Editing a nanobody against a DUF7661 domain-containing protein

The target, a DUF7661 domain-containing protein from Gammaproteobacteria: MRLFFNVFGNKMSVERKGEEWLLYQESDTSIRRRVYDIYIPSDIDCDQLAQYLADMYHENATERFSSVEKIKP

The starting nanobody, numbered sequentially like the target: QVKLQESGGGLVQPGGSLRLSCASSVPISDFIWMGWYRQAPGKQRELVAGISRGGSTYYADSVKGRFTISRDDAKNTVFLQMNSLTTEDTAVYYCNAREVIFDEYVAYWGQGTQVTVSS

The predicted pose of the binder on its target:
């Protein structure tokens, strides 16, 4: 299962693999890339992921994009 | 060989405070993430707080506003300041770190430090 988020203007996705959440940078024009700049503990439930990403990436907030929101694929 | 050593646990009365330390044998800048977990007898281990290499923090709802995680890269140490303690905070507290090696999140764990909140 993959969940998609608008992370302060960046489209990202999170995918469960075993005991881990895998984080990807999405692109409209190229293949998604695995990113490793934050770790998402397996304890973070699906409905907490938007808030967790907001906490971990809070310095990326801008006037135009001030929050992290779950979005459609 | 990565080694994490917790300290600062002990017995404290309700409403009291403790500061836990987790000293690393390697620079903590090597880890993408460090965190504190706790496990009470008969319960599952649970995430308490986490801190990224960049200093961003996460707190479980049960400790938000009472606990503060911080890091000191010069001392290779992560801290957990625990205020307004209740008996529900009684547990063994474990330090955890994650490092990216060959596209895997490799985990390192300390041996734990006991925190007991009791009148």
């Amino acid at each position: 299962m993959r969940l998609f988020f608008n992370v302060f203007g960046n489209k990202m996705s999170v995918e469960r693999k075993g005991e881990e959440w895998l984080l990807y940078q999405e692109s409209d024009t190229s293949i998604r890339r695995r990113v490793y700049d934050i770790y998402i503990p397996s304890d973070i439930d699906c409905d907490q992921l938007a808030q967790y990403l907001a906490d971990m990436y809070h310095e990326n907030a801008t006037e135009r994009f001030s929050s992290v929101e779950k979005i459609k694929p | 060989q990565v080694k994490l050593q917790e300290s600062g646990g002990g017995l404290v009365q309700p409403g009291g405070s403790l500061r836990l330390s987790c000293a690393s044998s390697v620079p903590i800048s090597d880890f993408i993430w460090m965190g504190w977990y706790r496990q009470a007898p008969g319960k599952q281990r649970e995430l308490v707080a986490g801190i990224s290499r960049g200093g961003s923090t996460y707190y479980a709802d049960s400790v938000k506003g009472r606990f503060t995680i911080s890091r000191d890269d010069a001392k290779n140490t992560v801290f957990l300041q625990m205020n307004s303690l209740t008996t529900e905070d009684t547990a063994v507290y474990y330090c955890n770190a994650r490092e990216v090696i060959f596209d895997e999140y490799v985990a390192y764990w300390g041996q734990g430090t006991q925190v007991t909140v009791s009148s």

Every structure and outcome here comes from computational prediction, with no experimental confirmation.

1. Would S56P, in CDR2, hurt the binder's grip on the target? No, predicted binding holds steady. The binder's Ser56 rests against the target's Met56 and hydrogen-bonds to its backbone. Proline keeps the contact but has no hydroxyl for the bond, which suggests that bond is dispensable. The starting design remains the incumbent.

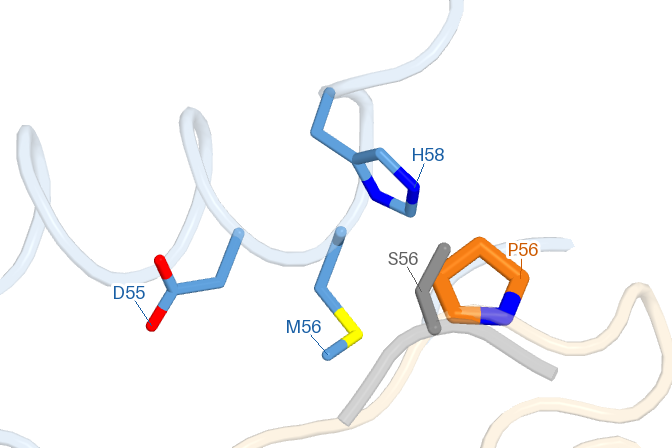
S56P beside target Asp55, Met56 and His58, with the old side chain gray, the new one orange and target residues blue. Here and below, any dashes link polar atoms that lie close in one sampled model; the text counts only contacts that most of the models share.

2. How is W33V+R98Y+V100F expected to compare with the incumbent? Binding is likely far weaker, and no reliable bound structure emerges. In the incumbent, Trp33 of CDR1 lies against target Tyr39 and Pro41 and hydrogen-bonds to target Tyr52. In CDR3, Arg98 contacts target Tyr39 and Val100 meets target Tyr36. All three change together, so none can be blamed alone.

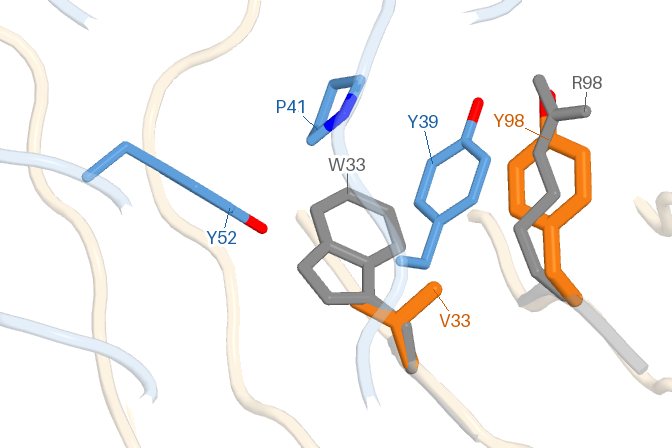
W33V and R98Y laid onto the incumbent's pose, with target Tyr39, Pro41 and Tyr52.

3. Does S56R weaken predicted binding? Yes, it does. Arginine reaches target Met56 and His58 and forms a salt bridge with Glu59, but gives up serine's backbone bond. Elsewhere, the binder's Trp33 loses its hydrogen bond to target Tyr52, while Ile32 and Asp103 lose interactions with target Tyr36. The long side chain may nudge the binder out of position.

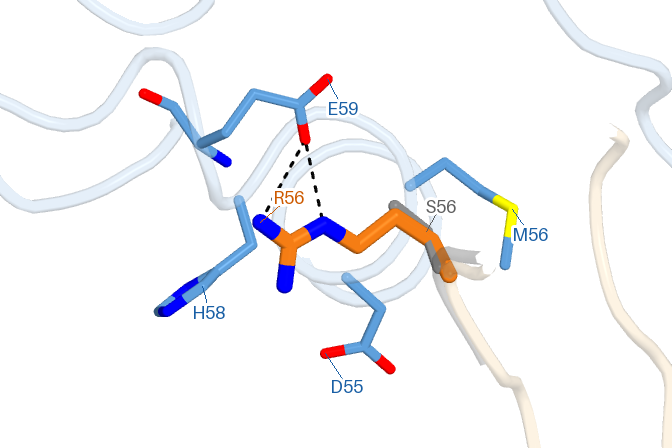
S56R with target Asp55, Met56, His58 and Glu59.

4. Does Y58N+R98N+D103Y undermine what the incumbent already does well? Yes, the prediction is far worse, with no trustworthy binding arrangement. The edits remove the binder's Tyr58 ring from target Ile44 and Tyr52, and replace the residues that hydrogen-bond to target Tyr39 and Tyr36. Losing aromatic surface at 58 could matter, but this round cannot separate the causes.

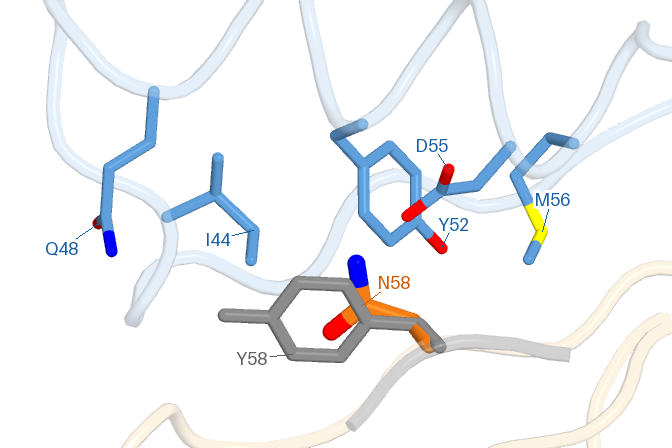
Y58N laid onto the incumbent's pose, with target Ile44, Tyr52 and Asp55.

5. Would S56Y loosen the binder's hold? Yes, it is predicted to weaken binding. Tyrosine trades the contacts with target Met56 for His58 and Glu59, hydrogen-bonding to the latter. As with arginine, the binder's Ile32 leaves target Tyr36 and Trp33 loses its bond to target Tyr52. Bulk here seems to cost more than the new contacts return.

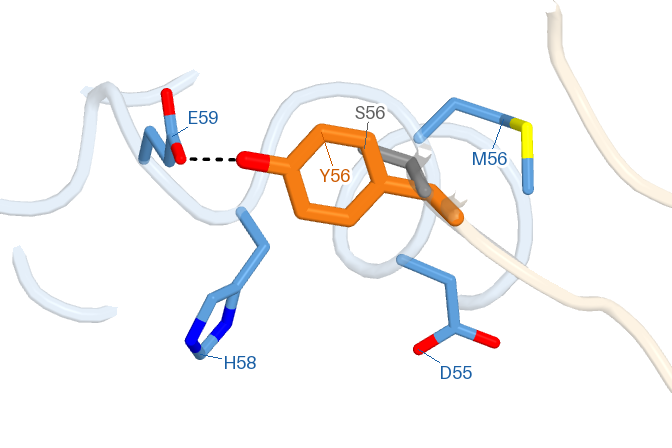
S56Y with target Met56, His58 and Glu59.

6. What is the expected outcome of V100I in CDR3? Binding is likely comparable to the incumbent's. Isoleucine sits against target Tyr36 as valine does, while the binder's Ile32 loses touch with target Tyr36 and Ile38. The extra carbon brings no evident benefit, and valine stays.

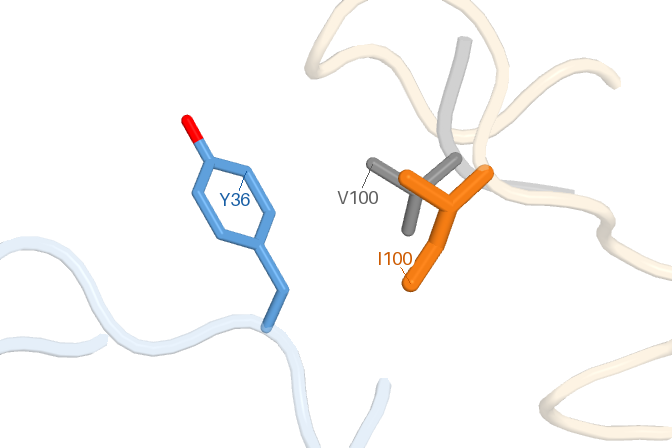
V100I against target Tyr36.

7. Does T57M in CDR2 weaken binding? No, modelled binding looks unaffected. Threonine and methionine both only graze target Asp55 and Met56, so the position appears peripheral. The binder's Ile32 slips off target Ile38 and Asp103 loses its bond to target Tyr36, at little apparent cost. The edit is not kept.

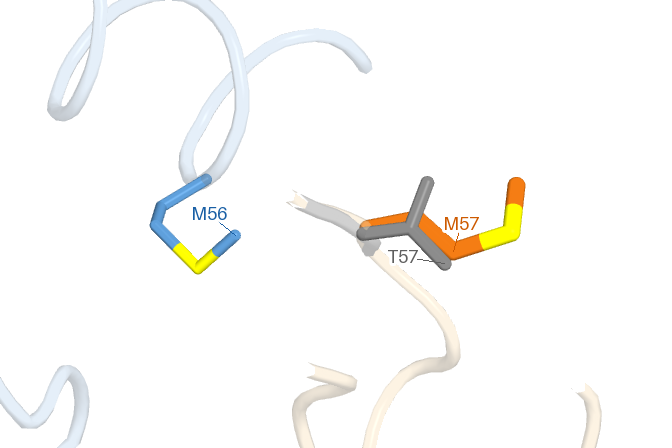
T57M near target Met56.

8. Does Y58W in CDR2 undercut the incumbent's interface? No, it is predicted to build on it. Tryptophan keeps tyrosine's contacts with target Ile44 and Tyr52 and extends to Asp55, so the larger ring probably covers this partly hydrophobic patch better. The binder's framework Tyr37 gains a hydrogen bond to target Asp43, although Ile32 leaves target Ile38. This variant becomes the incumbent.

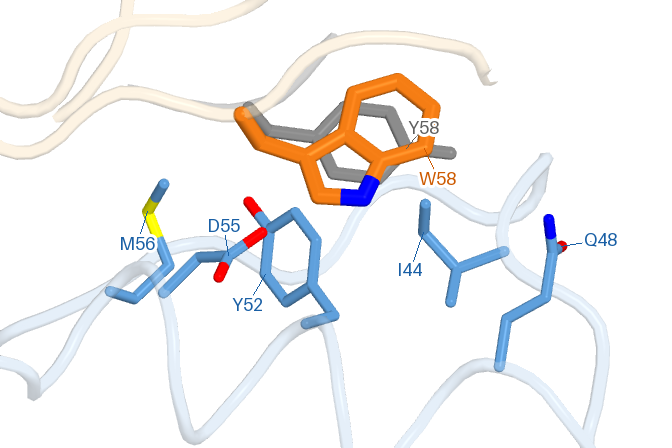
Y58W with target Ile44, Tyr52 and Asp55.

9. Would S52Y in CDR2 hurt the binder's grip? Yes, predicted binding falls sharply, and the complex cannot be placed with confidence. The binder's Ser52 only brushes target Met56, but light contact need not mean spare room. A tyrosine ring may simply not fit there.

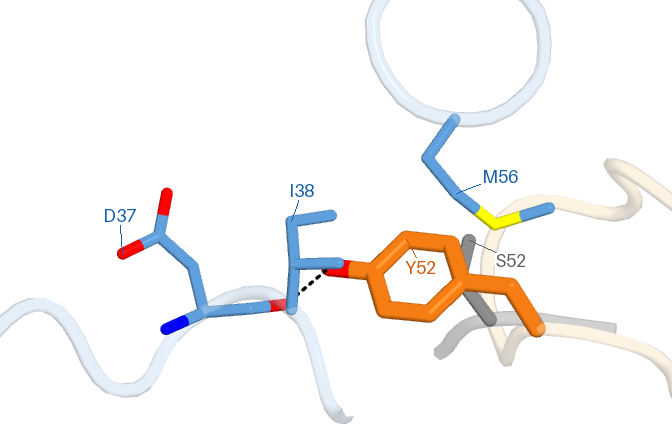
S52Y with target Asp37, Ile38 and Met56.

10. How should D103L in CDR3 fare against the incumbent? Predicted binding is about the same. Leucine lies against target Tyr36 as aspartate does and adds a hydrogen bond through its own backbone. The binder's Tyr105 gains a bond to the backbone of that same tyrosine, while Tyr37 loses its bond to target Asp43. The negative charge seems unnecessary, but aspartate stays.

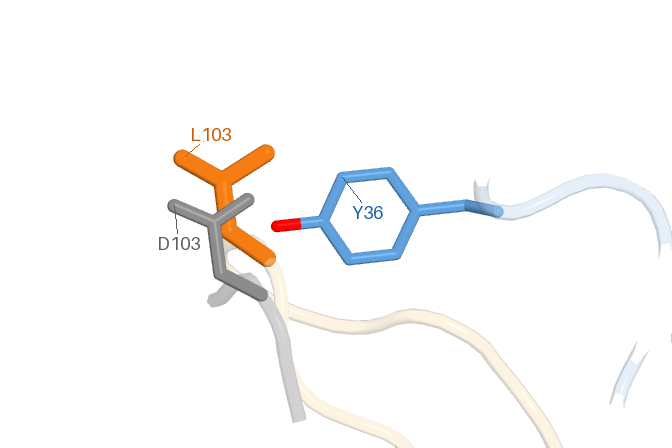
D103L against target Tyr36.

11. Does R98V in CDR3 weaken binding? No, it is predicted to strengthen it. Valine still touches target Tyr39, without arginine's hydrogen bond. The binder's Tyr105 gives up target Tyr36 and the Ile38 backbone and bonds to target Arg34, while Ser56 loses a bond to target His58. A compact nonpolar side chain may suit the Tyr39 ring and let the loop resettle. R98V joins Y58W in the incumbent.

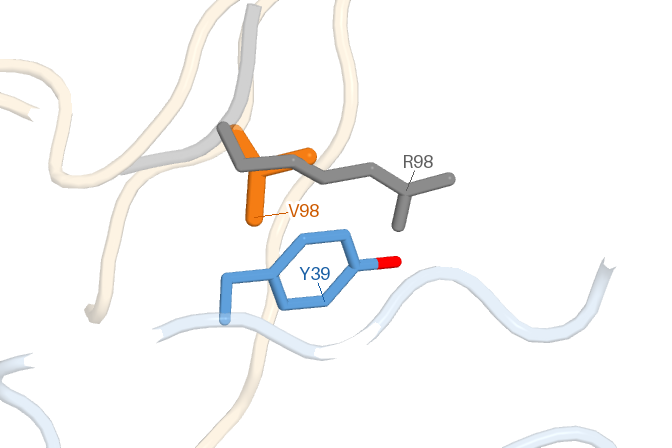
R98V against target Tyr39.

12. Does S56Y undermine the incumbent, now that it carries Trp58 and Val98? Yes, the predicted loss is large. Tyrosine contacts target Met56, His58 and Glu59 and hydrogen-bonds to Glu59, replacing serine's bond to the Met56 backbone. These contacts do not explain the size of the drop, but a bulky residue again fares poorly here.

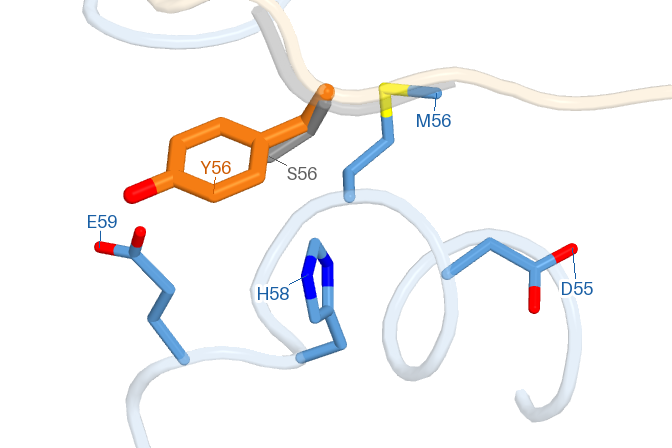
S56Y with target Asp55, Met56, His58 and Glu59.

13. Would Y105A in CDR3 hurt the binder's hold? Yes, binding is expected to weaken. The binder's Tyr105 leans on target Glu20 and Tyr39 and hydrogen-bonds to Arg34. Alanine hardly reaches Glu20 or Tyr39 and cannot make that bond, so the ring, its hydroxyl or both probably contribute.

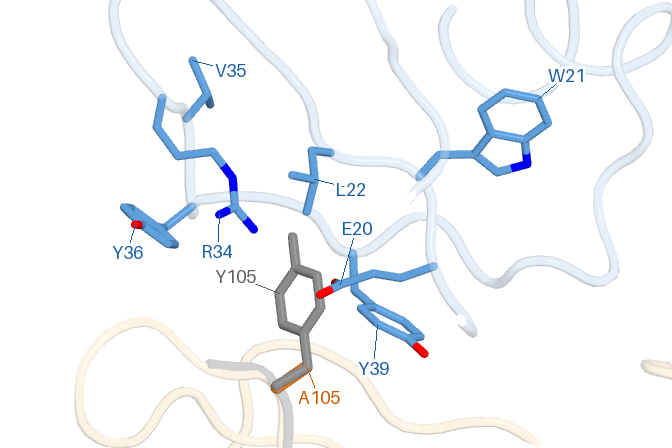
Y105A with target Glu20, Arg34 and Tyr39.

14. What does the prediction hold for W33T in CDR1? Binding is likely far weaker than the incumbent's. Threonine retains target Tyr39 but loses Pro41 and the bond to Tyr52. The binder's Tyr37 also comes away from target Asp43, and a new contact between Tyr105 and target Tyr36 does not compensate. The small side chain probably leaves a gap.

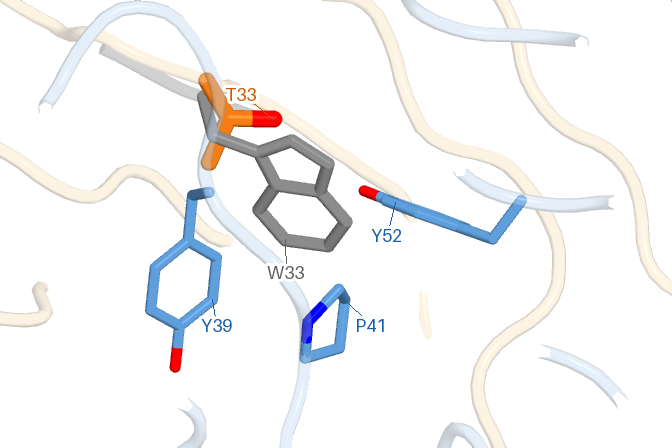
W33T with target Tyr39, Pro41 and Tyr52.

15. Does V100W weaken binding? No, computed binding looks unchanged. Tryptophan keeps target Tyr36 and adds Arg34, and the binder's Ser56 and Tyr105 gain hydrogen bonds to target His58 and the Tyr36 backbone. However, Asp103 leaves target Tyr36, and Glu104 and Tyr105 move away from target Glu20. Gains and losses appear to cancel, and valine stays.

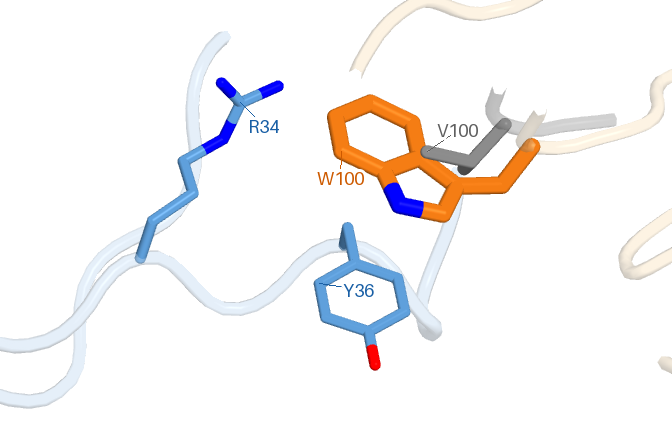
V100W with target Arg34 and Tyr36.

16. Does W33I undermine what the incumbent does well? Yes, it is predicted to do so severely. Like threonine, isoleucine holds only target Tyr39, and the binder's Tyr37 again parts from target Asp43. Tyr105 shifts from target Glu20 toward Tyr36. Hydrophobicity alone seems insufficient at 33, where reaching target Pro41 may take a broad ring.

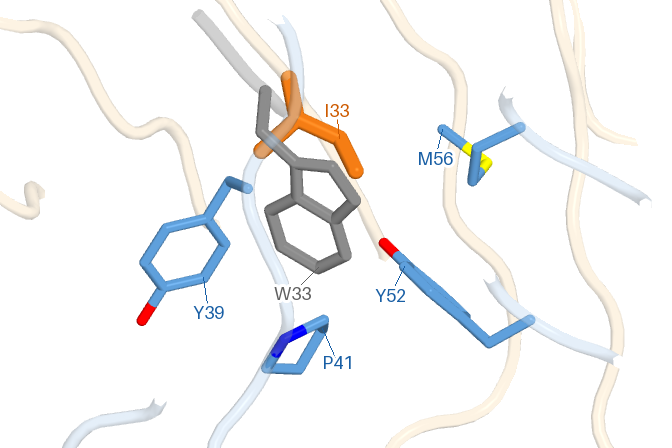
W33I with target Tyr39, Pro41, Tyr52 and Met56.

17. Would W33F+T57A+A107K hurt the binder's grip? No, it is predicted to improve it. Phe33 keeps target Tyr39 and Pro41 and adds Met56, without the bond to Tyr52. Ala57 remains marginal. In CDR3, where Ala107 has no steady contact, lysine forms a salt bridge with target Glu20 and a hydrogen bond to Tyr39. The binder's Glu104 no longer sits near the like-charged Glu20, and Tyr37 lies less closely against target Asp43. The retained ring and better charge pairing may both help, but no edit is isolated. All three are kept.

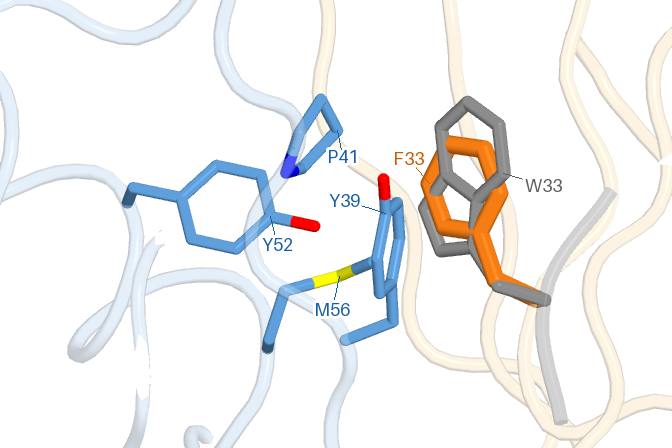
W33F with target Tyr39, Pro41, Tyr52 and Met56.

The best design carries W33F+T57A+Y58W+R98V+A107K and is predicted, with a confidently modelled interface, to bind far better than the start: QVKLQESGGGLVQPGGSLRLSCASSVPISDFIFMGWYRQAPGKQRELVAGISRGGSAWYADSVKGRFTISRDDAKNTVFLQMNSLTTEDTAVYYCNAVEVIFDEYVKYWGQGTQVTVSS

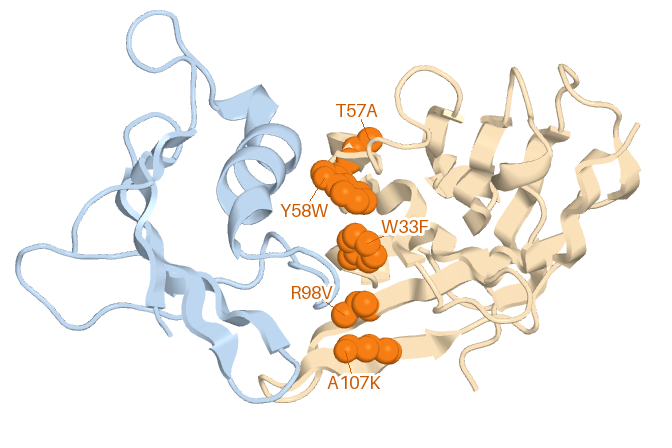
The final complex, with the target pale blue, the binder pale orange and the side chains that differ from the start as orange spheres.

What does this target want from a binder? The predictions favor aromatic and nonpolar cover around its Tyr39, Pro41, Ile44 and Tyr52. On the binder, that means a ring at 33, tryptophan at 58 and a compact valine at 98, with framework Leu47 and Tyr37 meeting the target's Pro41 and Asp43 region. They also favor tyrosine over alanine at 105, facing target Glu20 and Arg34. Lysine at 107 complements Glu20, though its support comes only from a combined edit.

Binder positions 100 and 103, beside target Tyr36, tolerate the single edits tried without predicted gain, as does the peripheral 57. The predictions favor keeping 52 and 56 small, and avoiding threonine or isoleucine at 33. They also caution against trading shape for polar contacts: large residues at 56 reach target Glu59 yet fare worse, while Val98 gives up a hydrogen bond and fares better.